# Antibody Fv design against a Comamonas DUF4224 domain-containing protein

The target is a DUF4224 domain-containing protein from Comamonas.

Target sequence: MAEFLTSQERRELTGFAWRGKQADWLRSKGLPFKTDGSRLIVLRTHVHQWLAGKKFSGGGGVNLGAIK

Starting Fv, numbered sequentially along each chain: VH: QVQLVQSGGEVKKPGASVKVSCKASGYTFTSYWISWVRQAPGQGLEWMGWIEPKNGLTNYEQKFQGRVTMTTDTSTGTAYMELRSLTSDDTAVYYCAREKLPGGGGPGSYDMDVWGQGTTVTVSS VL: DIQLTQSPDSLAVSLGERATINCKSSQSSSLAPLLNLRLAWYQQKPGQPPKLLIYWASKRASGVPDRFSGSGSGTDFTLTISSLQAEDVAVYYCQQDLIFPYTFGGGTKVDIK

A model of the two together, with the target as the first chain:
Amino acid sequence: MAEFLTSQERRELTGFAWRGKQADWLRSKGLPFKTDGSRLIVLRTHVHQWLAGKKFSGGGGVNLGAIK
Amino acid sequence: QVQLVQSGGEVKKPGASVKVSCKASGYTFTSYWISWVRQAPGQGLEWMGWIEPKNGLTNYEQKFQGRVTMTTDTSTGTAYMELRSLTSDDTAVYYCAREKLPGGGGPGSYDMDVWGQGTTVTVSS
Amino acid sequence: DIQLTQSPDSLAVSLGERATINCKSSQSSSLAPLLNLRLAWYQQKPGQPPKLLIYWASKRASGVPDRFSGSGSGTDFTLTISSLQAEDVAVYYCQQDLIFPYTFGGGTKVDIK
Repeated sequence: MAEFLTSQERRELTGFAWRGKQADWLRSKGLPFKTDGSRLIVLRTHVHQWLAGKKFSGGGGVNLGAIK
Repeated sequence: QVQLVQSGGEVKKPGASVKVSCKASGYTFTSYWISWVRQAPGQGLEWMGWIEPKNGLTNYEQKFQGRVTMTTDTSTGTAYMELRSLTSDDTAVYYCAREKLPGGGGPGSYDMDVWGQGTTVTVSS
Repeated sequence: DIQLTQSPDSLAVSLGERATINCKSSQSSSLAPLLNLRLAWYQQKPGQPPKLLIYWASKRASGVPDRFSGSGSGTDFTLTISSLQAEDVAVYYCQQDLIFPYTFGGGTKVDIK
């Protein structure tokens, strides 16, 4: 399993092809992500935790520097 | 009490449009997303799309893209679904349903937990 | 797209007996292993809107009798009615909302034998 969602997986999860809309969706849903230039980075482990009911503090768009 | 009350049934000719309303009460309207689901006579459930009332974000199933517009009026707590260029294949009962934002943090993020009573749209020549 | 295939299409069960409904997902997405976290079951009685029974594959919604239970993981999910009652005559749908577009199973009609 890759550490980050692929482009295809982001499209499937959010329903959007465009990164701006994907970010809007993630922010509205409270799923952490990081924007790095043109890249939208979503951790696979965060998706699992979020689906299992975890509430992330600070809402969507939380800096994922702690991904490491 | 939480409820979604939909507009009355409609009969339309092919090529026309229909706009179904869904009036929410008993909860904070902007805290839930609204999904629209339809059911043709004798058929199963078909998901059409959702709208986030807080900011107007929408997403539609591909077969409806270009023909459907979902909107809300947050001042009245009402959601709308407009379907254009109707054909006989669009004859169905149309439902609205609320869905809690997934935010994590234990129980309370249910799927479509409250449904409207349905609006029958009949498309005939 | 994730297709959900329900079986059987219809089922006749004697009052008080167990009813078992299956829902199998296609594996067209690398996110499919997470489907058990967003798999729901709905009950629809004649002339009524659907009613949420089970979410997260196995959690009963509020007010749902404990004779209803859900189980499964991976691609195979089951709704069980441990002791069928007359009021359980309905069509049952599985639904996933993890992988866009969101999809329903084709439905399983449950009748009394």

All structures and binding outcomes here are computed predictions, not measurements.

## Heavy W33->Y, heavy L57->N, light L37->G

Combining heavy W33->Y, heavy L57->N and light L37->G ranks far lower than the starting design, which remains the baseline. Originally, heavy W33 rests against target K29, heavy L57 against target F16, and light L37 against target L51. The mutant cannot be placed reliably on the target. Shrinking these side chains or making them polar probably costs nonpolar contact, but their separate effects are unknown.

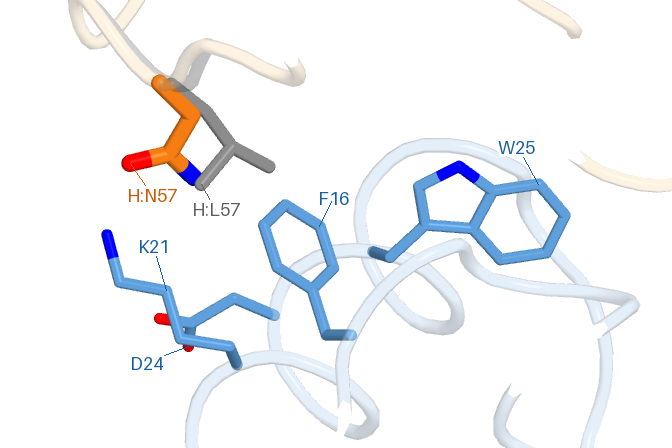
Heavy L57->N overlaid on the baseline pose near target F16, K21, D24 and W25, with the old side chain gray, the new one orange and target residues blue. Throughout, dashed lines are the polar contacts of just the one model drawn; the text goes by what most predictions agree on, which may be fewer bonds.

## Heavy W33->R, light F100->V

The calculation strongly disfavors heavy W33->R with light F100->V. Light V100 keeps the backbone hydrogen bond to target E12 and the contact with G15. Heavy R33, however, puts a positive charge beside target K29, so repulsion is a plausible cost. Heavy E52 also trades its hydrogen bond to target S28 for a salt bridge with K29, and heavy N59 loses touch with target F16.

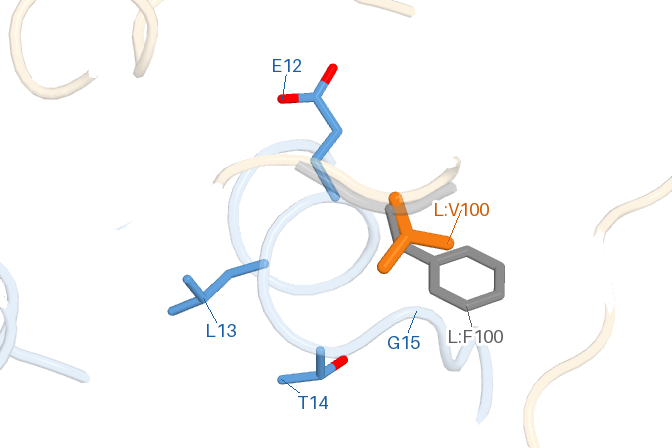
Light F100->V beside target E12, L13, T14 and G15.

## Light S30->P, R38->K, I99->V

With light S30->P, R38->K and I99->V, the ranking is essentially unchanged, and the baseline stays. Proline gives up the serine's hydrogen bond to target E9 but lies against Q8 and E9. Light K38 still meets target L51, light V99 still meets target E12, and light W56 gains contact with target A52. These changes appear tolerated, though gains and losses could be cancelling.

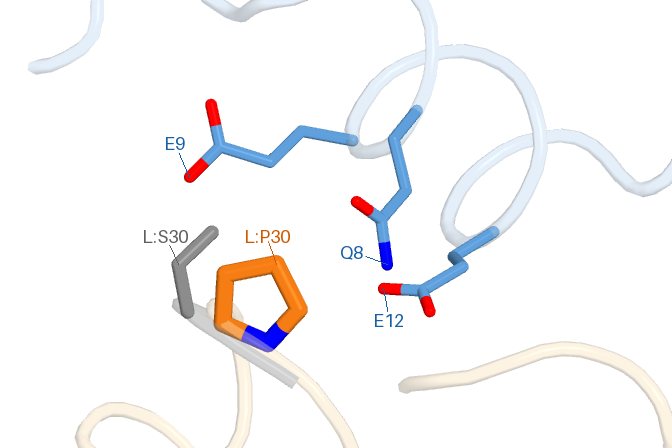
Light S30->P beside target Q8, E9 and E12.

## Heavy L57->N, light L37->N

Heavy L57->N paired with light L37->N ranks far worse. The leucines cover target F16 and L51, respectively, and with amides in their place no dependable pose emerges. Heavy W33 is intact this time, which suggests that at least one of these leucine sites needs a nonpolar side chain.

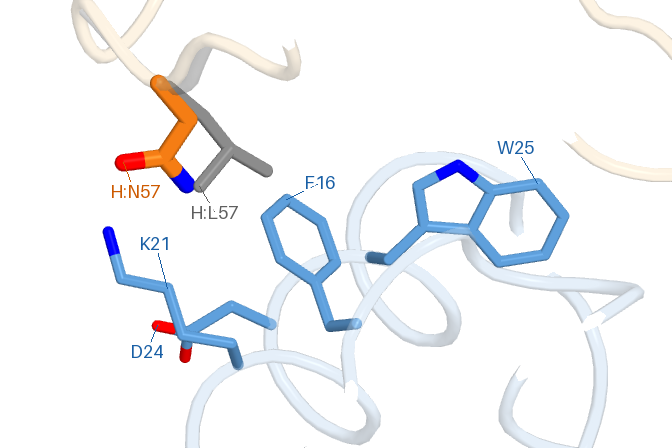
Heavy L57->N overlaid on the baseline pose near target F16, K21, D24 and W25.

## Light R38->L

On its own, light R38->L ranks lower. Leucine touches target L51 just as arginine does, while heavy E99 gains a salt bridge to target K29 and heavy Y110 also reaches that lysine. The contacts do not explain the drop. Since lysine was tolerated in an earlier combination, length or positive charge may matter here.

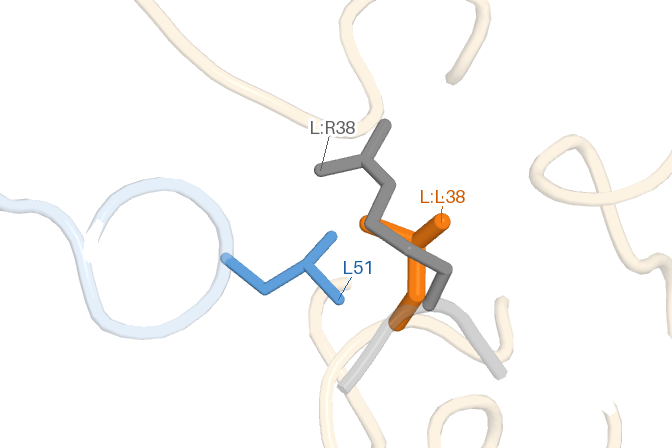
Light R38->L beside target L51.

## Heavy P107->G

Heavy P107->G is favored by the calculation and becomes the baseline. The proline in CDR-H3 has no consistent contact with the target, whereas glycine brushes target W50 and L51. So light a touch explains little by itself. More likely, removing the rigid ring lets the loop settle closer to the target.

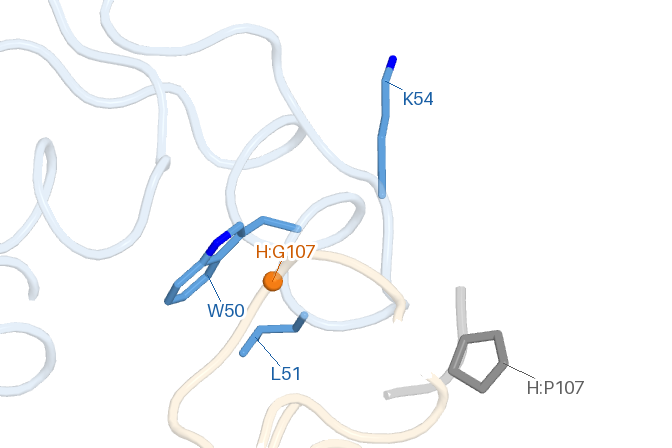
Heavy P107->G, with the previous binder overlaid on the new pose, near target W50, L51 and K54.

## Heavy N59->L

The single change heavy N59->L ranks much worse. Asparagine in this CDR-H2 position hydrogen-bonds to the backbone of target G15 and touches F16. Leucine lies against both residues but cannot make that bond. The exposed backbone of this target loop seems to need a polar partner.

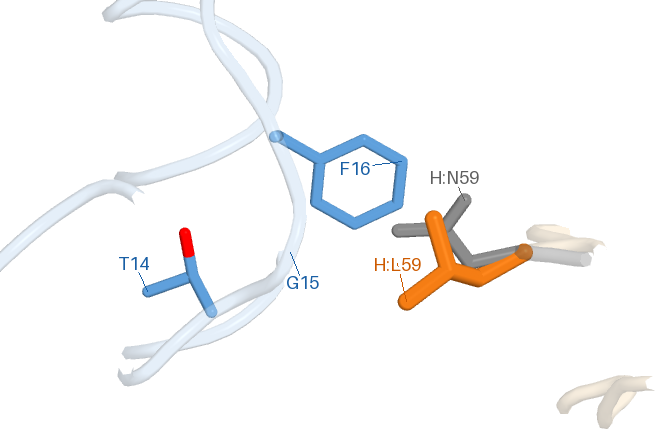
Heavy N59->L beside target T14, G15 and F16.

## Heavy G107->S, light F100->Y

Together, heavy G107->S and light F100->Y are heavily disfavored. Serine loses the glycine's faint contact with target W50 and L51. Tyrosine keeps the backbone bond to target E12 and the contact with G15, but its hydroxyl adds no interaction. These small differences do not account for so large a fall, and either change could be responsible.

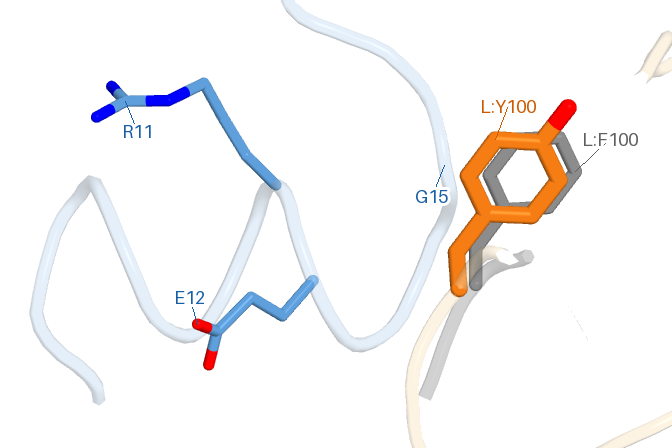
Light F100->Y beside target R11, E12 and G15.

## Heavy G107->F, G108->E

A mutant carrying heavy G107->F and G108->E ranks worse. In the baseline, heavy G107 grazes target W50 and L51, and heavy G108 grazes L51. Phenylalanine only skims target G53, and glutamate finds no lasting partner. The added side chains may keep the loop from approaching the target helix.

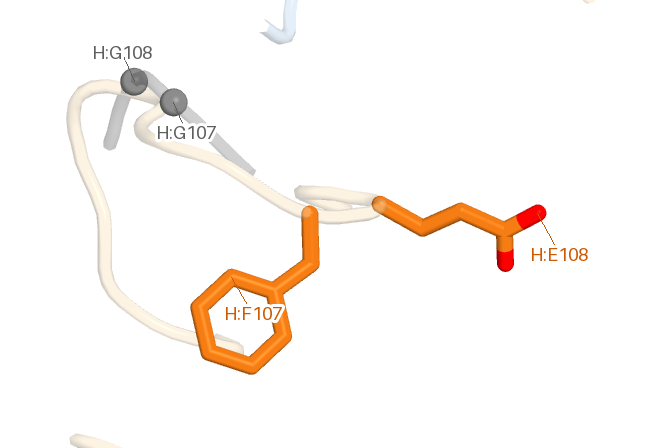
Heavy G107->F and G108->E, with the previous binder overlaid on the new pose and no target residue near enough to draw.

## Heavy N59->M, G106->S

Heavy N59->M with G106->S ranks far lower. Methionine, like leucine, touches target G15 and F16 without the hydrogen bond, and heavy S106 loses the glycine's backbone bond to target G53. Heavy L57 also leaves target D24. New interactions, heavy L101 against target K29 and a backbone bond from heavy G103 to target W50, evidently do not compensate.

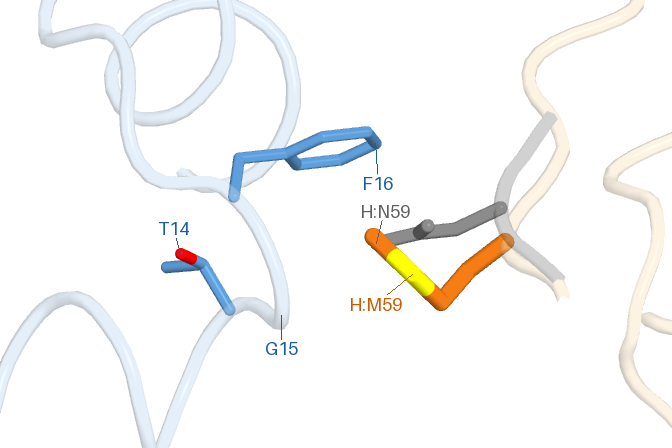
Heavy N59->M beside target T14, G15 and F16.

## Heavy P102->Q, light F100->H

The pair heavy P102->Q and light F100->H ranks higher, and both changes join the baseline. Heavy 102 stays out of regular contact with the target either way. Light H100, in CDR-L3, retains the main-chain bond to target E12, adds hydrogen bonds to the backbone of E12, L13 and G15, and touches T14 as well as G15.

Histidine's ring nitrogens can engage backbone groups left exposed where the target helix ends, which phenylalanine and valine side chains cannot do and tyrosine did not. That is the likelier source of the gain, although an effect of heavy Q102 on loop shape is not excluded.

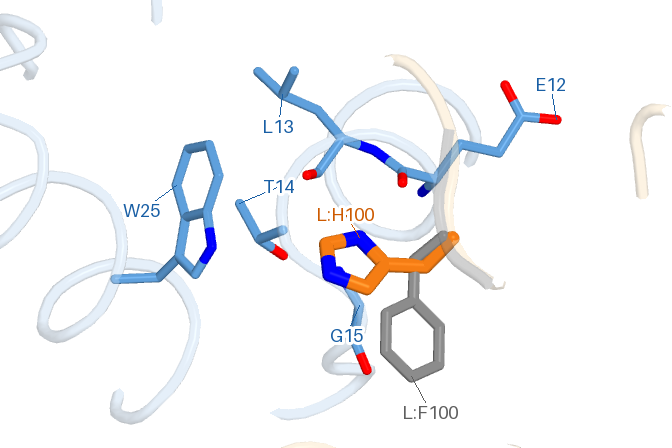
Light F100->H beside target E12, L13, T14, G15 and W25.

## Heavy G108->F

Introducing heavy G108->F makes the ranking much worse. Glycine now lightly touches target W50, while phenylalanine makes no persistent contact, and light W56 loses a hydrogen bond to the backbone of target L51. The loop probably depends on glycine's small size or flexibility here.

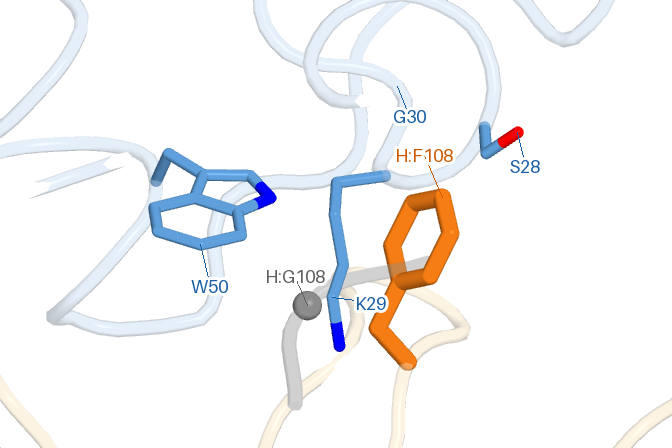
Heavy G108->F near target S28, K29, G30 and W50.

## Heavy E52->H, heavy G108->M, light I99->N

The calculation strongly disfavors the combination of heavy E52->H, heavy G108->M and light I99->N. In the baseline, heavy E52 hydrogen-bonds to target S28, heavy G108 skims target W50, and light I99 leans on target E12. The mutant's pose is too uncertain to read. Heavy M108 is a suspect, given the phenylalanine result, but the other changes may contribute.

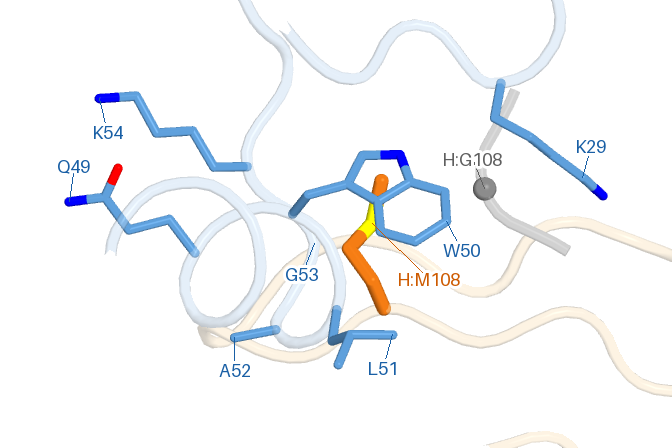
Heavy G108->M overlaid on the baseline pose near target K29 and Q49 through K54.

## Heavy L57->I, heavy N59->H, light S29->N

Heavy L57->I, heavy N59->H and light S29->N together rank far worse. Heavy H59 keeps the hydrogen bond to the target G15 backbone, and light N29 keeps the one to target E12. Heavy L57 spans target F16, D24 and W25, but isoleucine reaches only F16, and light W56 again loses its bond to target L51. Isoleucine's earlier branching may fit poorly, though no change is isolated. Preserving the G15 bond is evidently not enough.

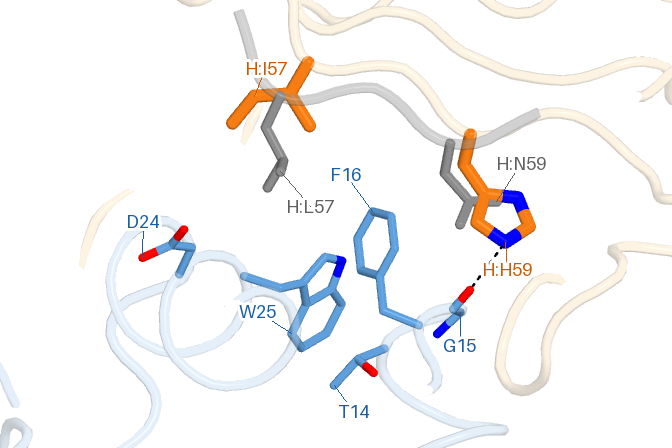
Heavy L57->I and N59->H beside target T14, G15, F16, D24 and W25.

## Light L31->D

Light L31->D alone ranks much lower. The leucine in CDR-L1 lies along target E9, and the aspartate mutant has no trustworthy pose. The change removes nonpolar surface and would bring a negative charge near target E9 and E12, so both lost packing and repulsion are plausible.

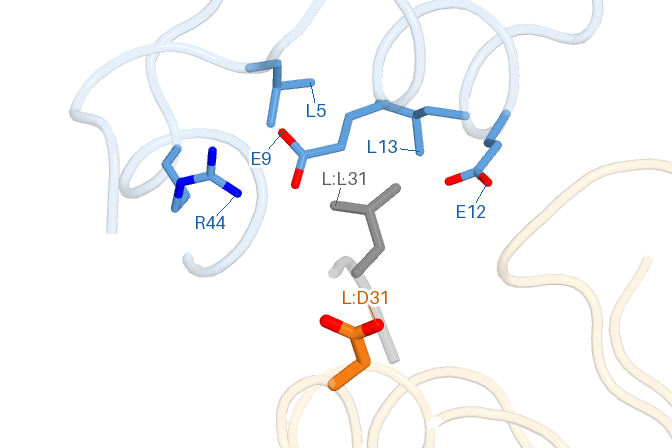
Light L31->D overlaid on the baseline pose near target L5, E9, E12, L13 and R44.

## Heavy E52->N, light L34->W, light L37->F

With heavy E52->N, light L34->W and light L37->F, the design ranks better, and all three are carried forward. Light L34 touches target H48 and L51, and tryptophan extends this to L5, R44 and V47. Light F37 adds target H48 and A52 to the leucine's contact with L51. Heavy N52 keeps the hydrogen bond to target S28, heavy N55 now bonds there too, and light L31 reaches target L13.

Broad aromatic rings plausibly cover this largely nonpolar helix face better than leucines do, but the credit cannot be divided among the changes.

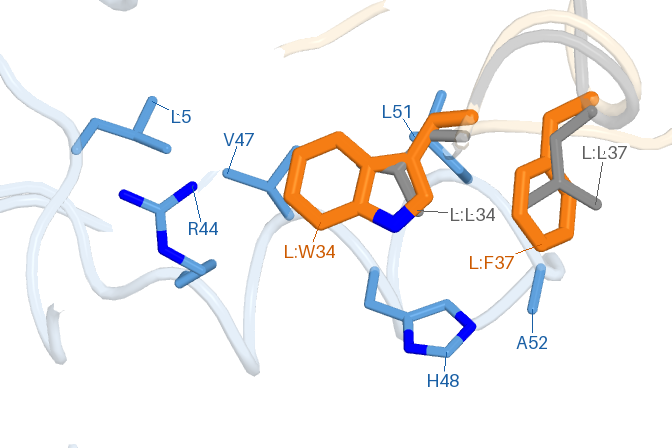
Light L34->W and L37->F against target L5, R44, V47, H48, L51 and A52.

## Heavy N55->D, light L98->S

Heavy N55->D plus light L98->S is sharply disfavored. Aspartate loses the asparagine's hydrogen bond to target S28. Serine exchanges the leucine's packing against target L51 for glancing contact with E12, L13 and L51. Heavy L57 also loses target W25, and light L31 loses target L13. Gains for heavy L101 at target K29 and light H100 at target W25 apparently fall short.

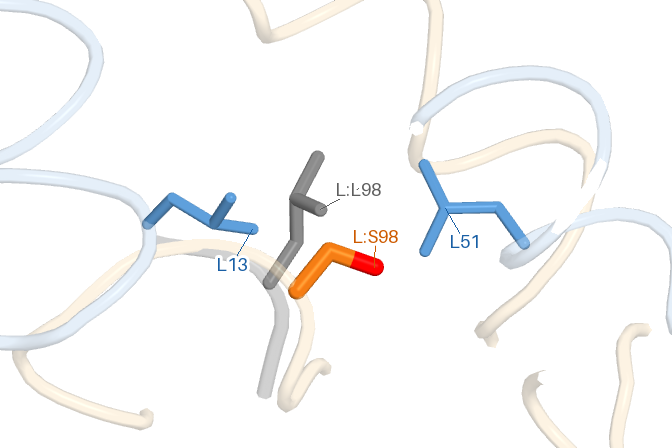
Light L98->S beside target L13 and L51.

## The final design

The best design carries heavy E52->N, P102->Q and P107->G with light L34->W, L37->F and F100->H. It ranks far higher than the start, and its predicted interface is confident.

Final sequence: VH: QVQLVQSGGEVKKPGASVKVSCKASGYTFTSYWISWVRQAPGQGLEWMGWINPKNGLTNYEQKFQGRVTMTTDTSTGTAYMELRSLTSDDTAVYYCAREKLQGGGGGGSYDMDVWGQGTTVTVSS VL: DIQLTQSPDSLAVSLGERATINCKSSQSSSLAPWLNFRLAWYQQKPGQPPKLLIYWASKRASGVPDRFSGSGSGTDFTLTISSLQAEDVAVYYCQQDLIHPYTFGGGTKVDIK

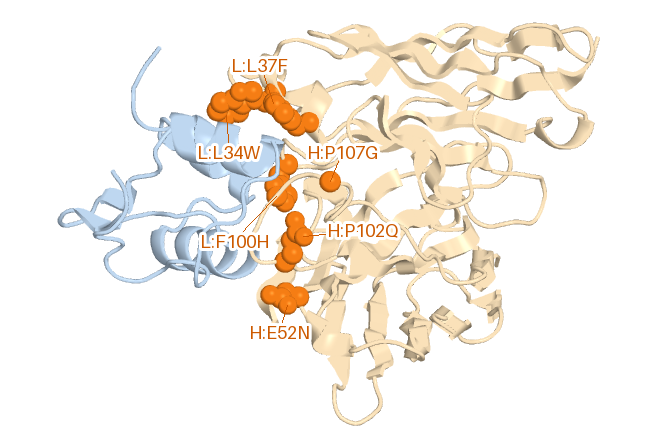
The final complex, with the target pale blue, the binder pale orange and side chains that differ from the start as orange spheres.

## What the predictions favor on this target

The predictions favor generous nonpolar coverage around target H48 and L51, supplied by light W34, F37 and L98, with arginine or perhaps lysine at light 38. On the patch formed by target F16, W25 and K29, they favor aromatics at heavy 33 and 50 and leucine at heavy 57, with heavy Y110 bridging target K29 and W50.

Polar side chains suit specific anchors. Light H100 and heavy N59 engage the target backbone from E12 to G15, heavy N52 and N55 bond to target S28, and light S29 and S30 bond to target E12 and E9. Light L31 adds nonpolar contact with target E9 and L13. In CDR-H3, glycine is preferred at heavy 107 and 108, despite making little contact.

The clearest things to avoid, each tested alone, are leucine at heavy 59 or light 38, phenylalanine at heavy 108, and aspartate at light 31. Combined changes also caution against positive charge beside target K29 and against small or polar replacements at heavy 57, light 37 and light 98.